Interviewer: The target is the putative mRNA interferase YoeB from Longimicrobium: MEKKPGRTRSGEDAAESPVIDRALIEKRFRMDLLFWISTEPRTALRILKLVEEVIRTPFHGQGKPEALRHDQRGVWARRITEEHRLTYYFVSRQICFAAARYHYR

The starting nanobody, numbered sequentially, is: QVQLQESGGGLVQPGGSLRLSCAASGLTFSDYIMSWYRQAPGKERELVATTFVGSGFTQYADSVKGRFTISRDNAKNTVSLQMNSLKPEDTAVYYCNLFLLRDSRLTHYWGQGTQVTVSS

Modelled complex:
């Protein structure tokens, strides 16, 4: 699979500029993120950094990426803190973020 | 469609200042997060500053705290990064980023980037 290096954009016209990365989210993830934004913004910021990294490199990076066991086969997790996990999975070549609070069940 | 327009990059001497701006157009909602990232040649892209629209929460990378200030003009949907006491290690392409949450989707929008060069 082709690696995507960082972009060099000096002097370019803005007309074609936006690079869009997209992911799906479950309702649980949205509610978890809004919870962190309102109660502990530094944790929300860490979640956003992990989300950006997961989109770029889903299987490697911070937070000890790990594939979950049989009942949650196909789900991946990253550590947000000792108590909380960012979980995500793939559907039709897109990433879907499932949760960002608590340890998985 | 959401579009991001960056401006304000350039060449500056160490100790100098620059002010970057990012204007967002096409937004119909205020549930979004605007950030500045930067990427130097051969290095990974790194988060520099973030503001949560609505709450006003701001956060900075440790390397820029006290020197950079992110601010927002609500009327113009513009986010700025005031960069003071610039150092050669601040040399990078700076990208505006918008993180938009919707019911079932999130989307990153990236600007084209603007070059900041601190020459010593």
């Amino acid at each position: 699979m082709e690696k995507k290096p960082g972009r060099t954009r000096s002097g370019e016209d803005a007309a074609e500029s936006p690079v869009i990365d997209r992911a799906l989210i479950e309702k649980r993830f949205r509610m978890d993120l809004l919870f962190w934004i309102s109660t502990e913004p530094r944790t929300a910021l860490r979640i956003l950094k992990l989300v950006e990294e997961v989109i770029r490199t889903p299987f490697h990076g911070q937070g000890k990426p790990e594939a979950l066991r049989h009942d949650q086969r196909g789900v991946w997790a990253r550590r947000i803190t000792e108590e909380h996990r960012l979980t995500y999975y793939f559907v039709s070549r897109q990433i879907c973020f499932a949760a960002a609070r608590y340890h998985y069940r | 469609q959401v579009q991001l327009q960056e401006s304000g990059g350039g060449l500056v001497q160490p100790g100098g200042s620059l002010r970057l701006s990012c204007a967002a157009s096409g937004l119909t909602f205020s549930d979004y997060i605007m950030s500045w990232y930067r990427q130097a040649p051969g290095k990974e892209r790194e988060l520099v500053a973030t503001t949560f629209v609505g709450s006003g929460f701001t956060q900075y990378a440790d390397s820029v705290k006290g020197r950079f200030t992110i601010s927002r003009d609500n009327a113009k949907n513009t986010v700025s990064l005031q960069m003071n006491s610039l150092k050669p290690e601040d040399t990078a392409v700076y990208y505006c980023n918008l993180f938009l949450l919707r019911d079932s989707r999130l989307t990153h929008y990236w600007g084209q980037g603007t070059q900041v060069t601190v020459s010593s």

Designer: All structures and binding effects here are computed predictions, not measurements.

Interviewer: The first candidate is F57L+L101M+R105Q. Binder F57 rests on target P41, L101 touches L33, and R105 grazes the target's R22–I25 stretch. What happens?

Designer: The combination is predicted to be beneficial and becomes the parent. L57 keeps P41, Q105 remains peripheral, and M101 reaches target I25, R30, L33 and L34. Flexible methionine may suit that largely hydrophobic patch, though the edits share the credit.

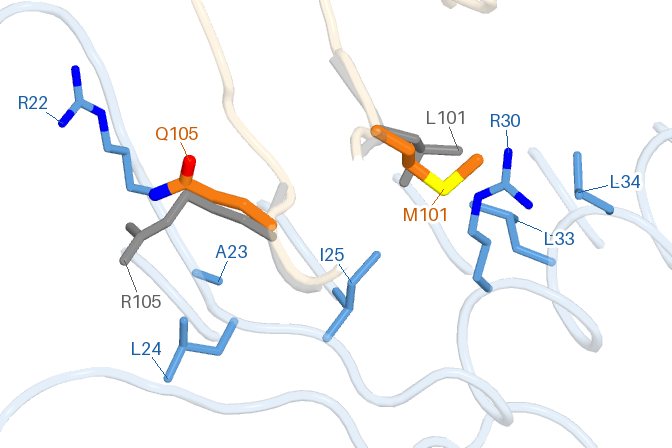
L101M and R105Q near target R22–I25, R30, L33 and L34, with old side chains gray, new ones orange and target residues blue. Dashes in these pictures mark polar contacts in a single prediction; the discussion ignores those that don't recur across predictions.

Interviewer: What about S104G, where the binder's CDR3 makes a backbone hydrogen bond with target I25?

Designer: It is expected to help greatly and is carried forward. The bond persists, while binder Y37 gains target E52 and binder E44 forms a salt bridge with R56. The binder may settle differently, but the local contacts don't explain the gain.

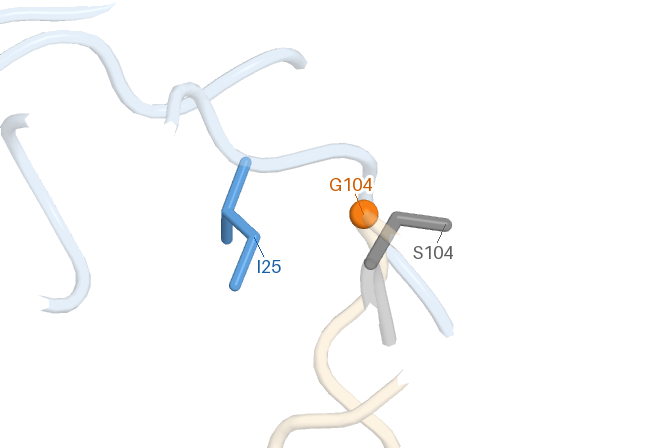
S104G beside target I25.

Interviewer: And L57F? This binder leucine only brushes target I37 and P41.

Designer: Restoring phenylalanine is predicted to be strongly deleterious. It contacts target P41 and L45, but the E44 salt bridge disappears and binder F52 loses L48. The ring may push its neighbors out of place.

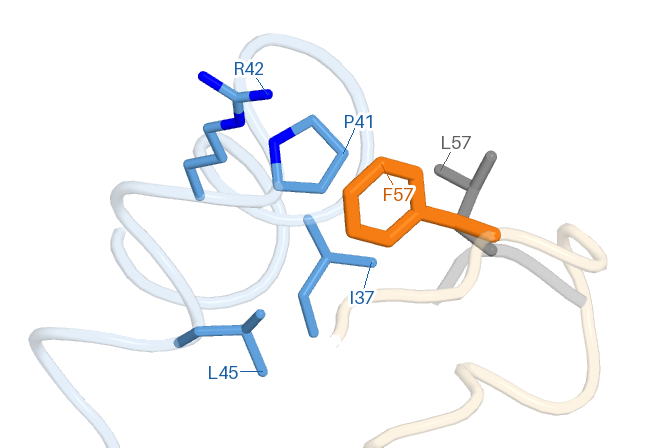
L57F among target I37, P41, R42 and L45.

Interviewer: Binder Y109 lies against target I20. How does Y109T fare?

Designer: It is expected to hurt. Threonine still touches I20, but the binder's salt bridges to target E52 and R56 go. Tyrosine's broader surface may steady the pose.

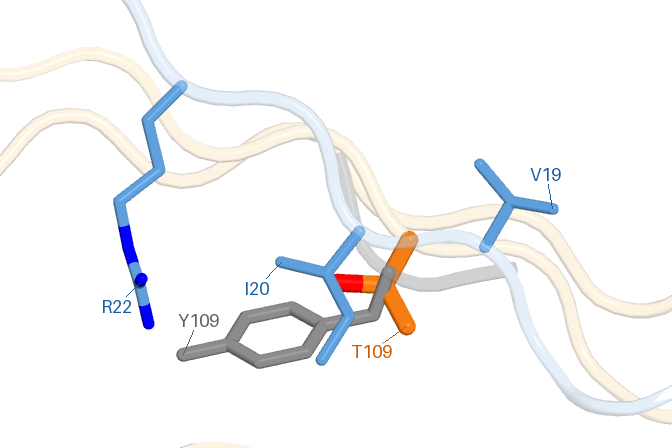
Y109T near target V19, I20 and R22.

Interviewer: What does L57I do to the binder's light contact with target I37 and P41?

Designer: The edit is predicted to be neutral, so leucine stays. Isoleucine rests on P41, and its similar size and chemistry probably make it interchangeable.

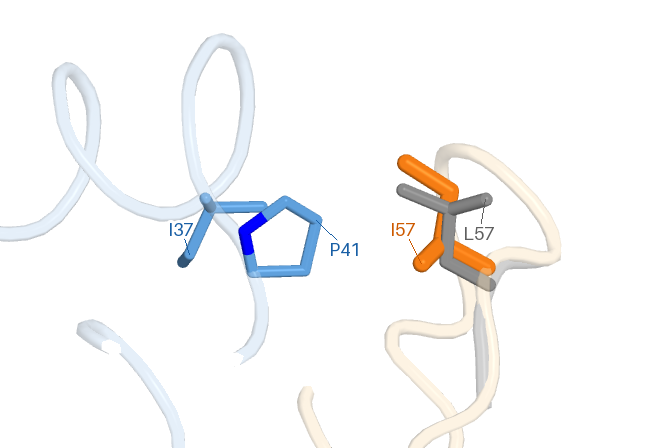
L57I beside target I37 and P41.

Interviewer: Consider Q105R+T107E+H108N. Binder Q105 skims target R22–I25, T107 touches R22, and H108 bonds backbone to backbone with D21.

Designer: Together they are expected to hurt. R105 contacts target L24, E107 forms a salt bridge with R22, and N108 keeps the backbone bond. However, binder Y37 and E44 lose target E52 and R56, which may outweigh the new charge pair.

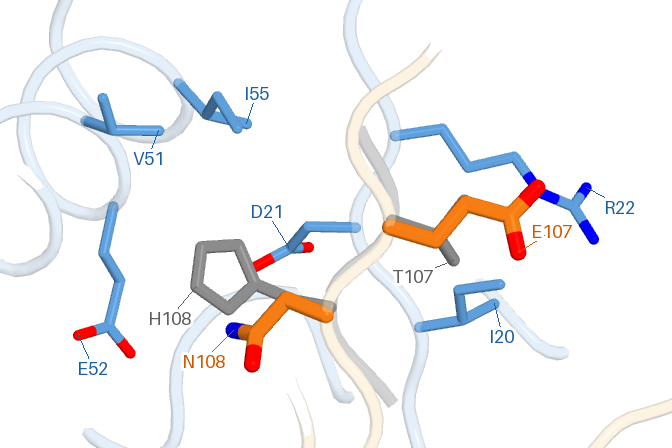
H108N and T107E near target I20–R22, V51, E52 and I55.

Interviewer: And Q105R+L106P? Beside the lightly engaged Q105, binder L106 bonds to target A23's backbone and nestles among I25, F29, V51 and F97.

Designer: The pair is predicted to be strongly deleterious, and no reliable binding arrangement emerges. Proline is the likelier cause, since it lacks a backbone amide hydrogen and R105 has already appeared in bound models.

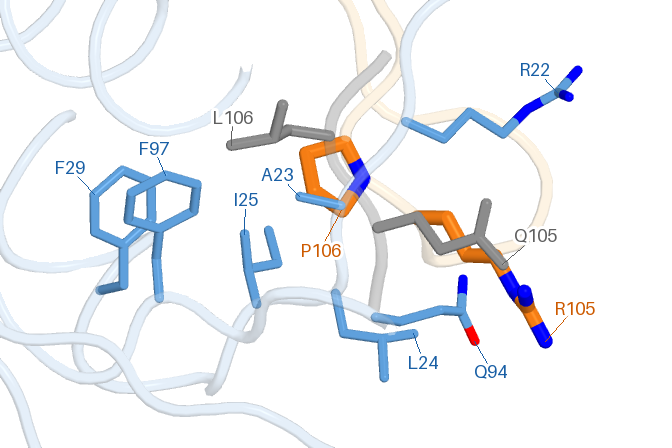
L106P and Q105R laid onto the parent's pose, near target R22–I25, F29, Q94 and F97.

Interviewer: Next is T50F+H108F. Binder T50 hardly reaches target L45 and L48, while H108 has its backbone bond to D21.

Designer: This candidate is expected to help and becomes the parent. F50 covers target A44, L45 and L48. F108 keeps the bond and lies against D21, V51, E52 and I55. Both rings plausibly bury hydrophobic helix surface, though their contributions can't be separated.

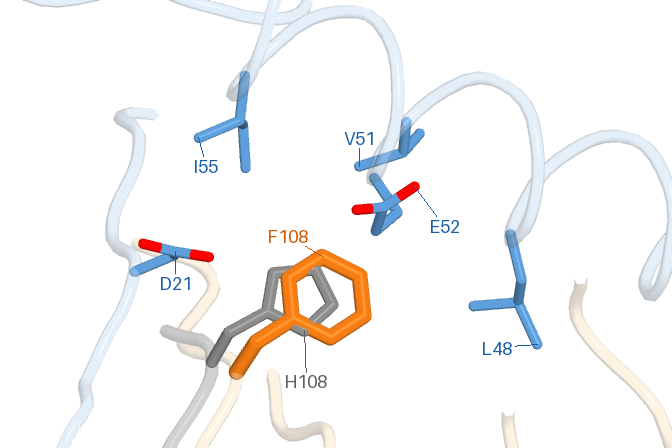
H108F among target D21, L48, V51, E52 and I55.

Interviewer: Binder L57 now leans on target I37. What about L57P?

Designer: The prediction is neutral, and the parent stands. Proline touches target I37 and P41, suggesting that a compact nonpolar residue suffices.

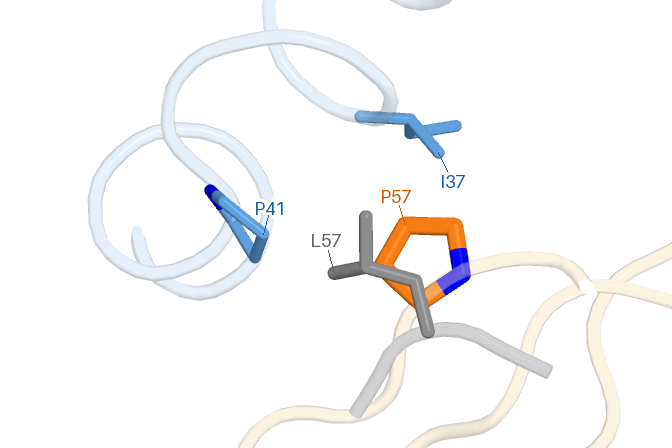
L57P beside target I37 and P41.

Interviewer: Take F50L+L57Y+L106I. Binder F50 covers target A44, L45 and L48, L57 touches I37, and L106 sits in the pocket by F29.

Designer: These edits are expected to hurt badly. L50 keeps only L45, Y57 shifts to P41, and I106 loses F29 and V51. Reduced helix coverage and another ring at 57 are both plausible causes.

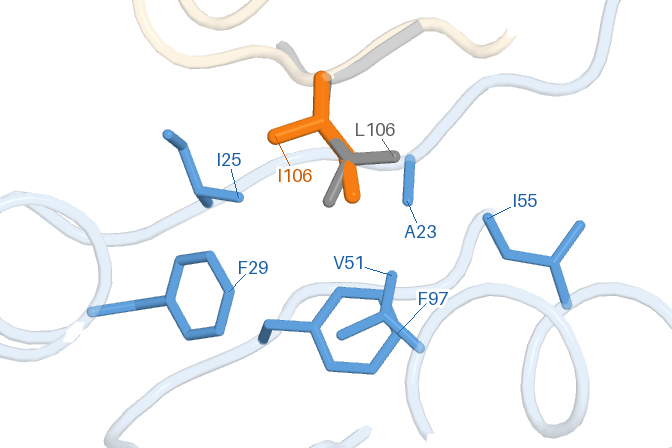
L106I among target A23, I25, F29, V51, I55 and F97.

Interviewer: What about F50W alone, at that binder contact with target A44, L45 and L48?

Designer: It is predicted to be deleterious. Tryptophan touches P41 and L45 but gives up A44 and L48, so it is probably too bulky to sit as phenylalanine does.

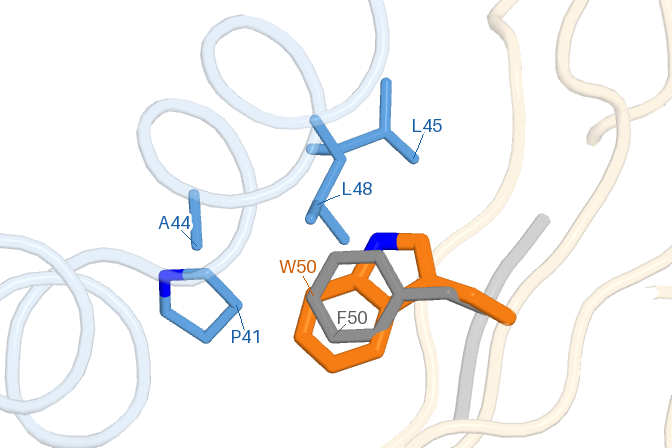
F50W near target P41, A44, L45 and L48.

Interviewer: Binder G104 has its backbone bond to target I25. What does G104A do?

Designer: It is expected to make little difference and is not kept. The bond survives, and a methyl group apparently fits.

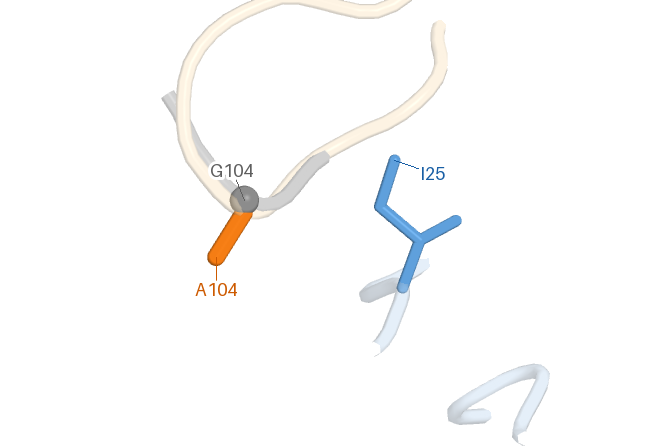
G104A beside target I25.

Interviewer: And G104L, at the same bond to target I25?

Designer: That is also predicted to be neutral, so glycine stays. Leucine keeps the bond and adds target K27. The earlier gain therefore seems to reflect losing serine more than any need for glycine's small size or flexibility.

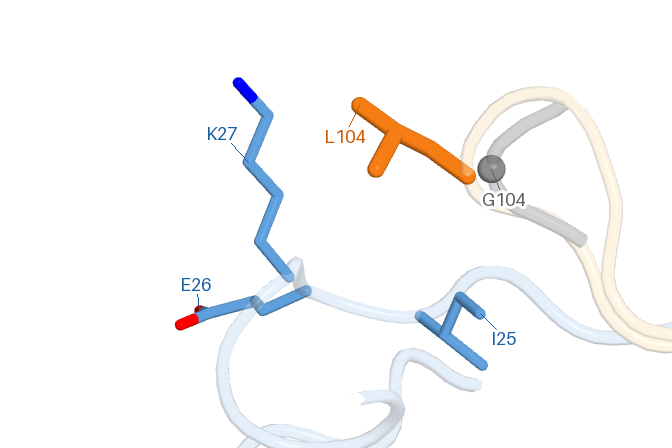
G104L beside target I25, E26 and K27.

Interviewer: How about L106A? The binder leucine bonds to target A23 and contacts I25, F29, V51 and F97.

Designer: The predicted effect is neutral, leaving the parent unchanged. Alanine loses the side-chain packing but keeps the backbone bond. Given the proline candidate, the backbone may matter more here than filling the pocket.

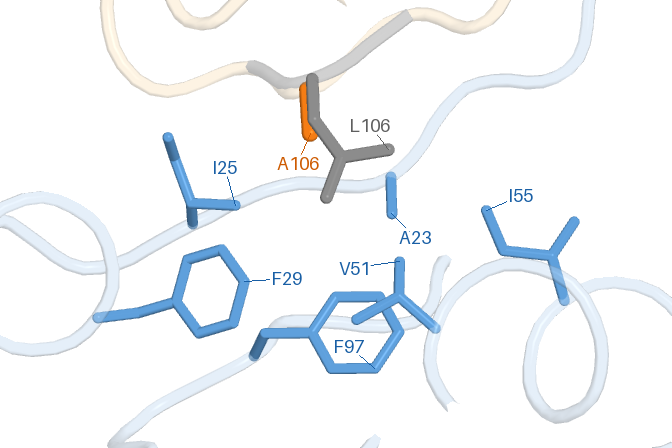
L106A among target A23, I25, F29, V51, I55 and F97.

Interviewer: Binder Q59 touches target P41, R42 and L45. What follows from Q59E?

Designer: It is expected neither to help nor to hurt, and is set aside. Glutamate keeps those contacts and adds a salt bridge with R42, whose benefit may be offset by the cost of shedding water.

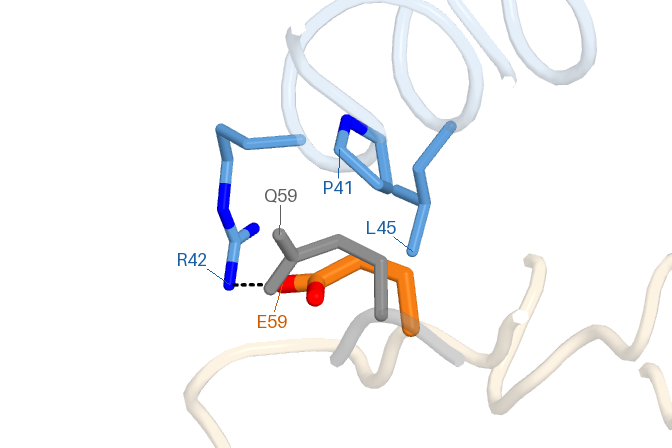
Q59E beside target P41, R42 and L45.

Interviewer: And I33V+F50M? Both binder residues touch target L48, and F50 also covers A44 and L45.

Designer: The pair is predicted to be deleterious. V33 retains L48, but M50 loses A44, and neighboring binder L47 loses L48. Slimmer side chains may cover the helix less well.

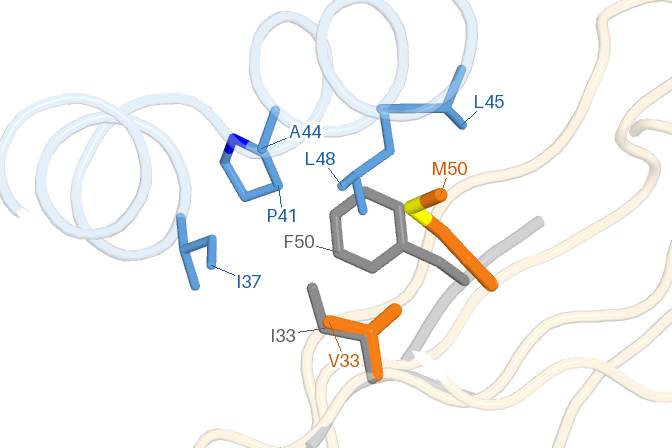
F50M and I33V near target I37, P41, A44, L45 and L48.

Interviewer: Consider F50D+M101W. Binder F50 sits on that helix patch, and M101 spans target I25, F29, R30, L33 and L34.

Designer: This is expected to hurt severely. D50 touches only L45, and W101 only L33 and I37. A charge against hydrophobic surface and a rigid ring replacing a flexible chain could each contribute.

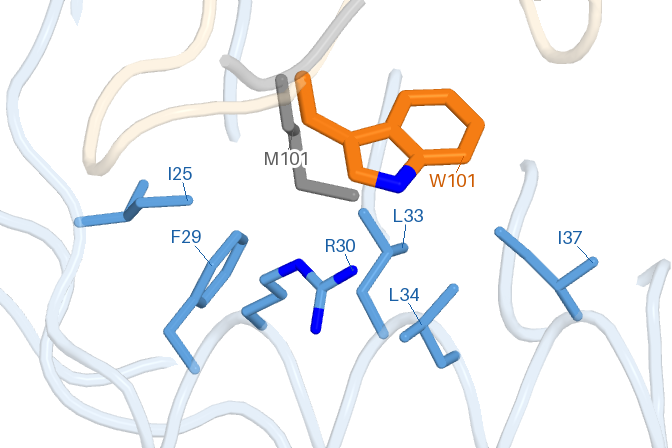
M101W among target I25, F29, R30, L33, L34 and I37.

Interviewer: What about T107Y+Y109R, where binder T107 touches target R22 and Y109 touches I20?

Designer: The combination is predicted to be strongly deleterious. Y107 keeps R22, while R109 abandons I20 for a salt bridge with D21, and binder R45 loses its bridge to E52. Losing the tyrosine at 109 may matter, as with Y109T, though Y107 could share the blame.

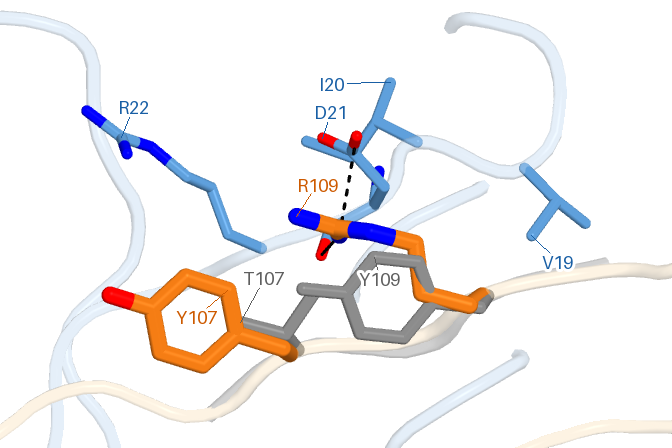
T107Y and Y109R near target V19–R22.

Interviewer: Which design comes out best overall?

Designer: The one carrying T50F+F57L+L101M+S104G+R105Q+H108F, with a confidently modelled interface and a large predicted improvement over the start: QVQLQESGGGLVQPGGSLRLSCAASGLTFSDYIMSWYRQAPGKERELVAFTFVGSGLTQYADSVKGRFTISRDNAKNTVSLQMNSLKPEDTAVYYCNLFLMRDGQLTFYWGQGTQVTVSS

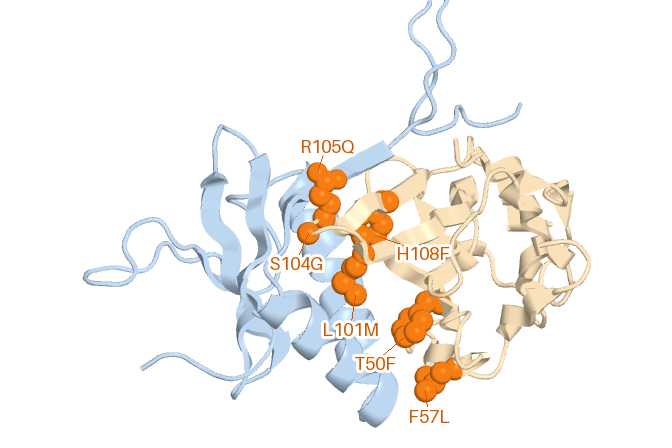
The final complex, with the target pale blue, the binder pale orange and side chains that differ from the start as orange spheres.

Interviewer: What does this target want from a binder?

Designer: The predictions favor backbone pairing from binder positions 104, 106, 108 and 110 to target I25, A23, D21 and V19, combined with hydrophobic cover for the helices. That means phenylalanine at 50 over target A44, L45 and L48, and tyrosine at 109 on I20. Phenylalanine at 108 near V51 and I55 and methionine at 101 near L33 and L34 also look favorable, though only in combination with other edits. Position 57 suits leucine, isoleucine or proline, 104 accepts glycine, alanine or leucine, and 106 tolerates alanine.

They disfavor rings at 57, serine at 104, tryptophan at 50 and probably proline at 106. Smaller or charged residues at 50 appear only in combinations expected to hurt, and no candidate that introduces a charged side chain to form a salt bridge improves predicted binding.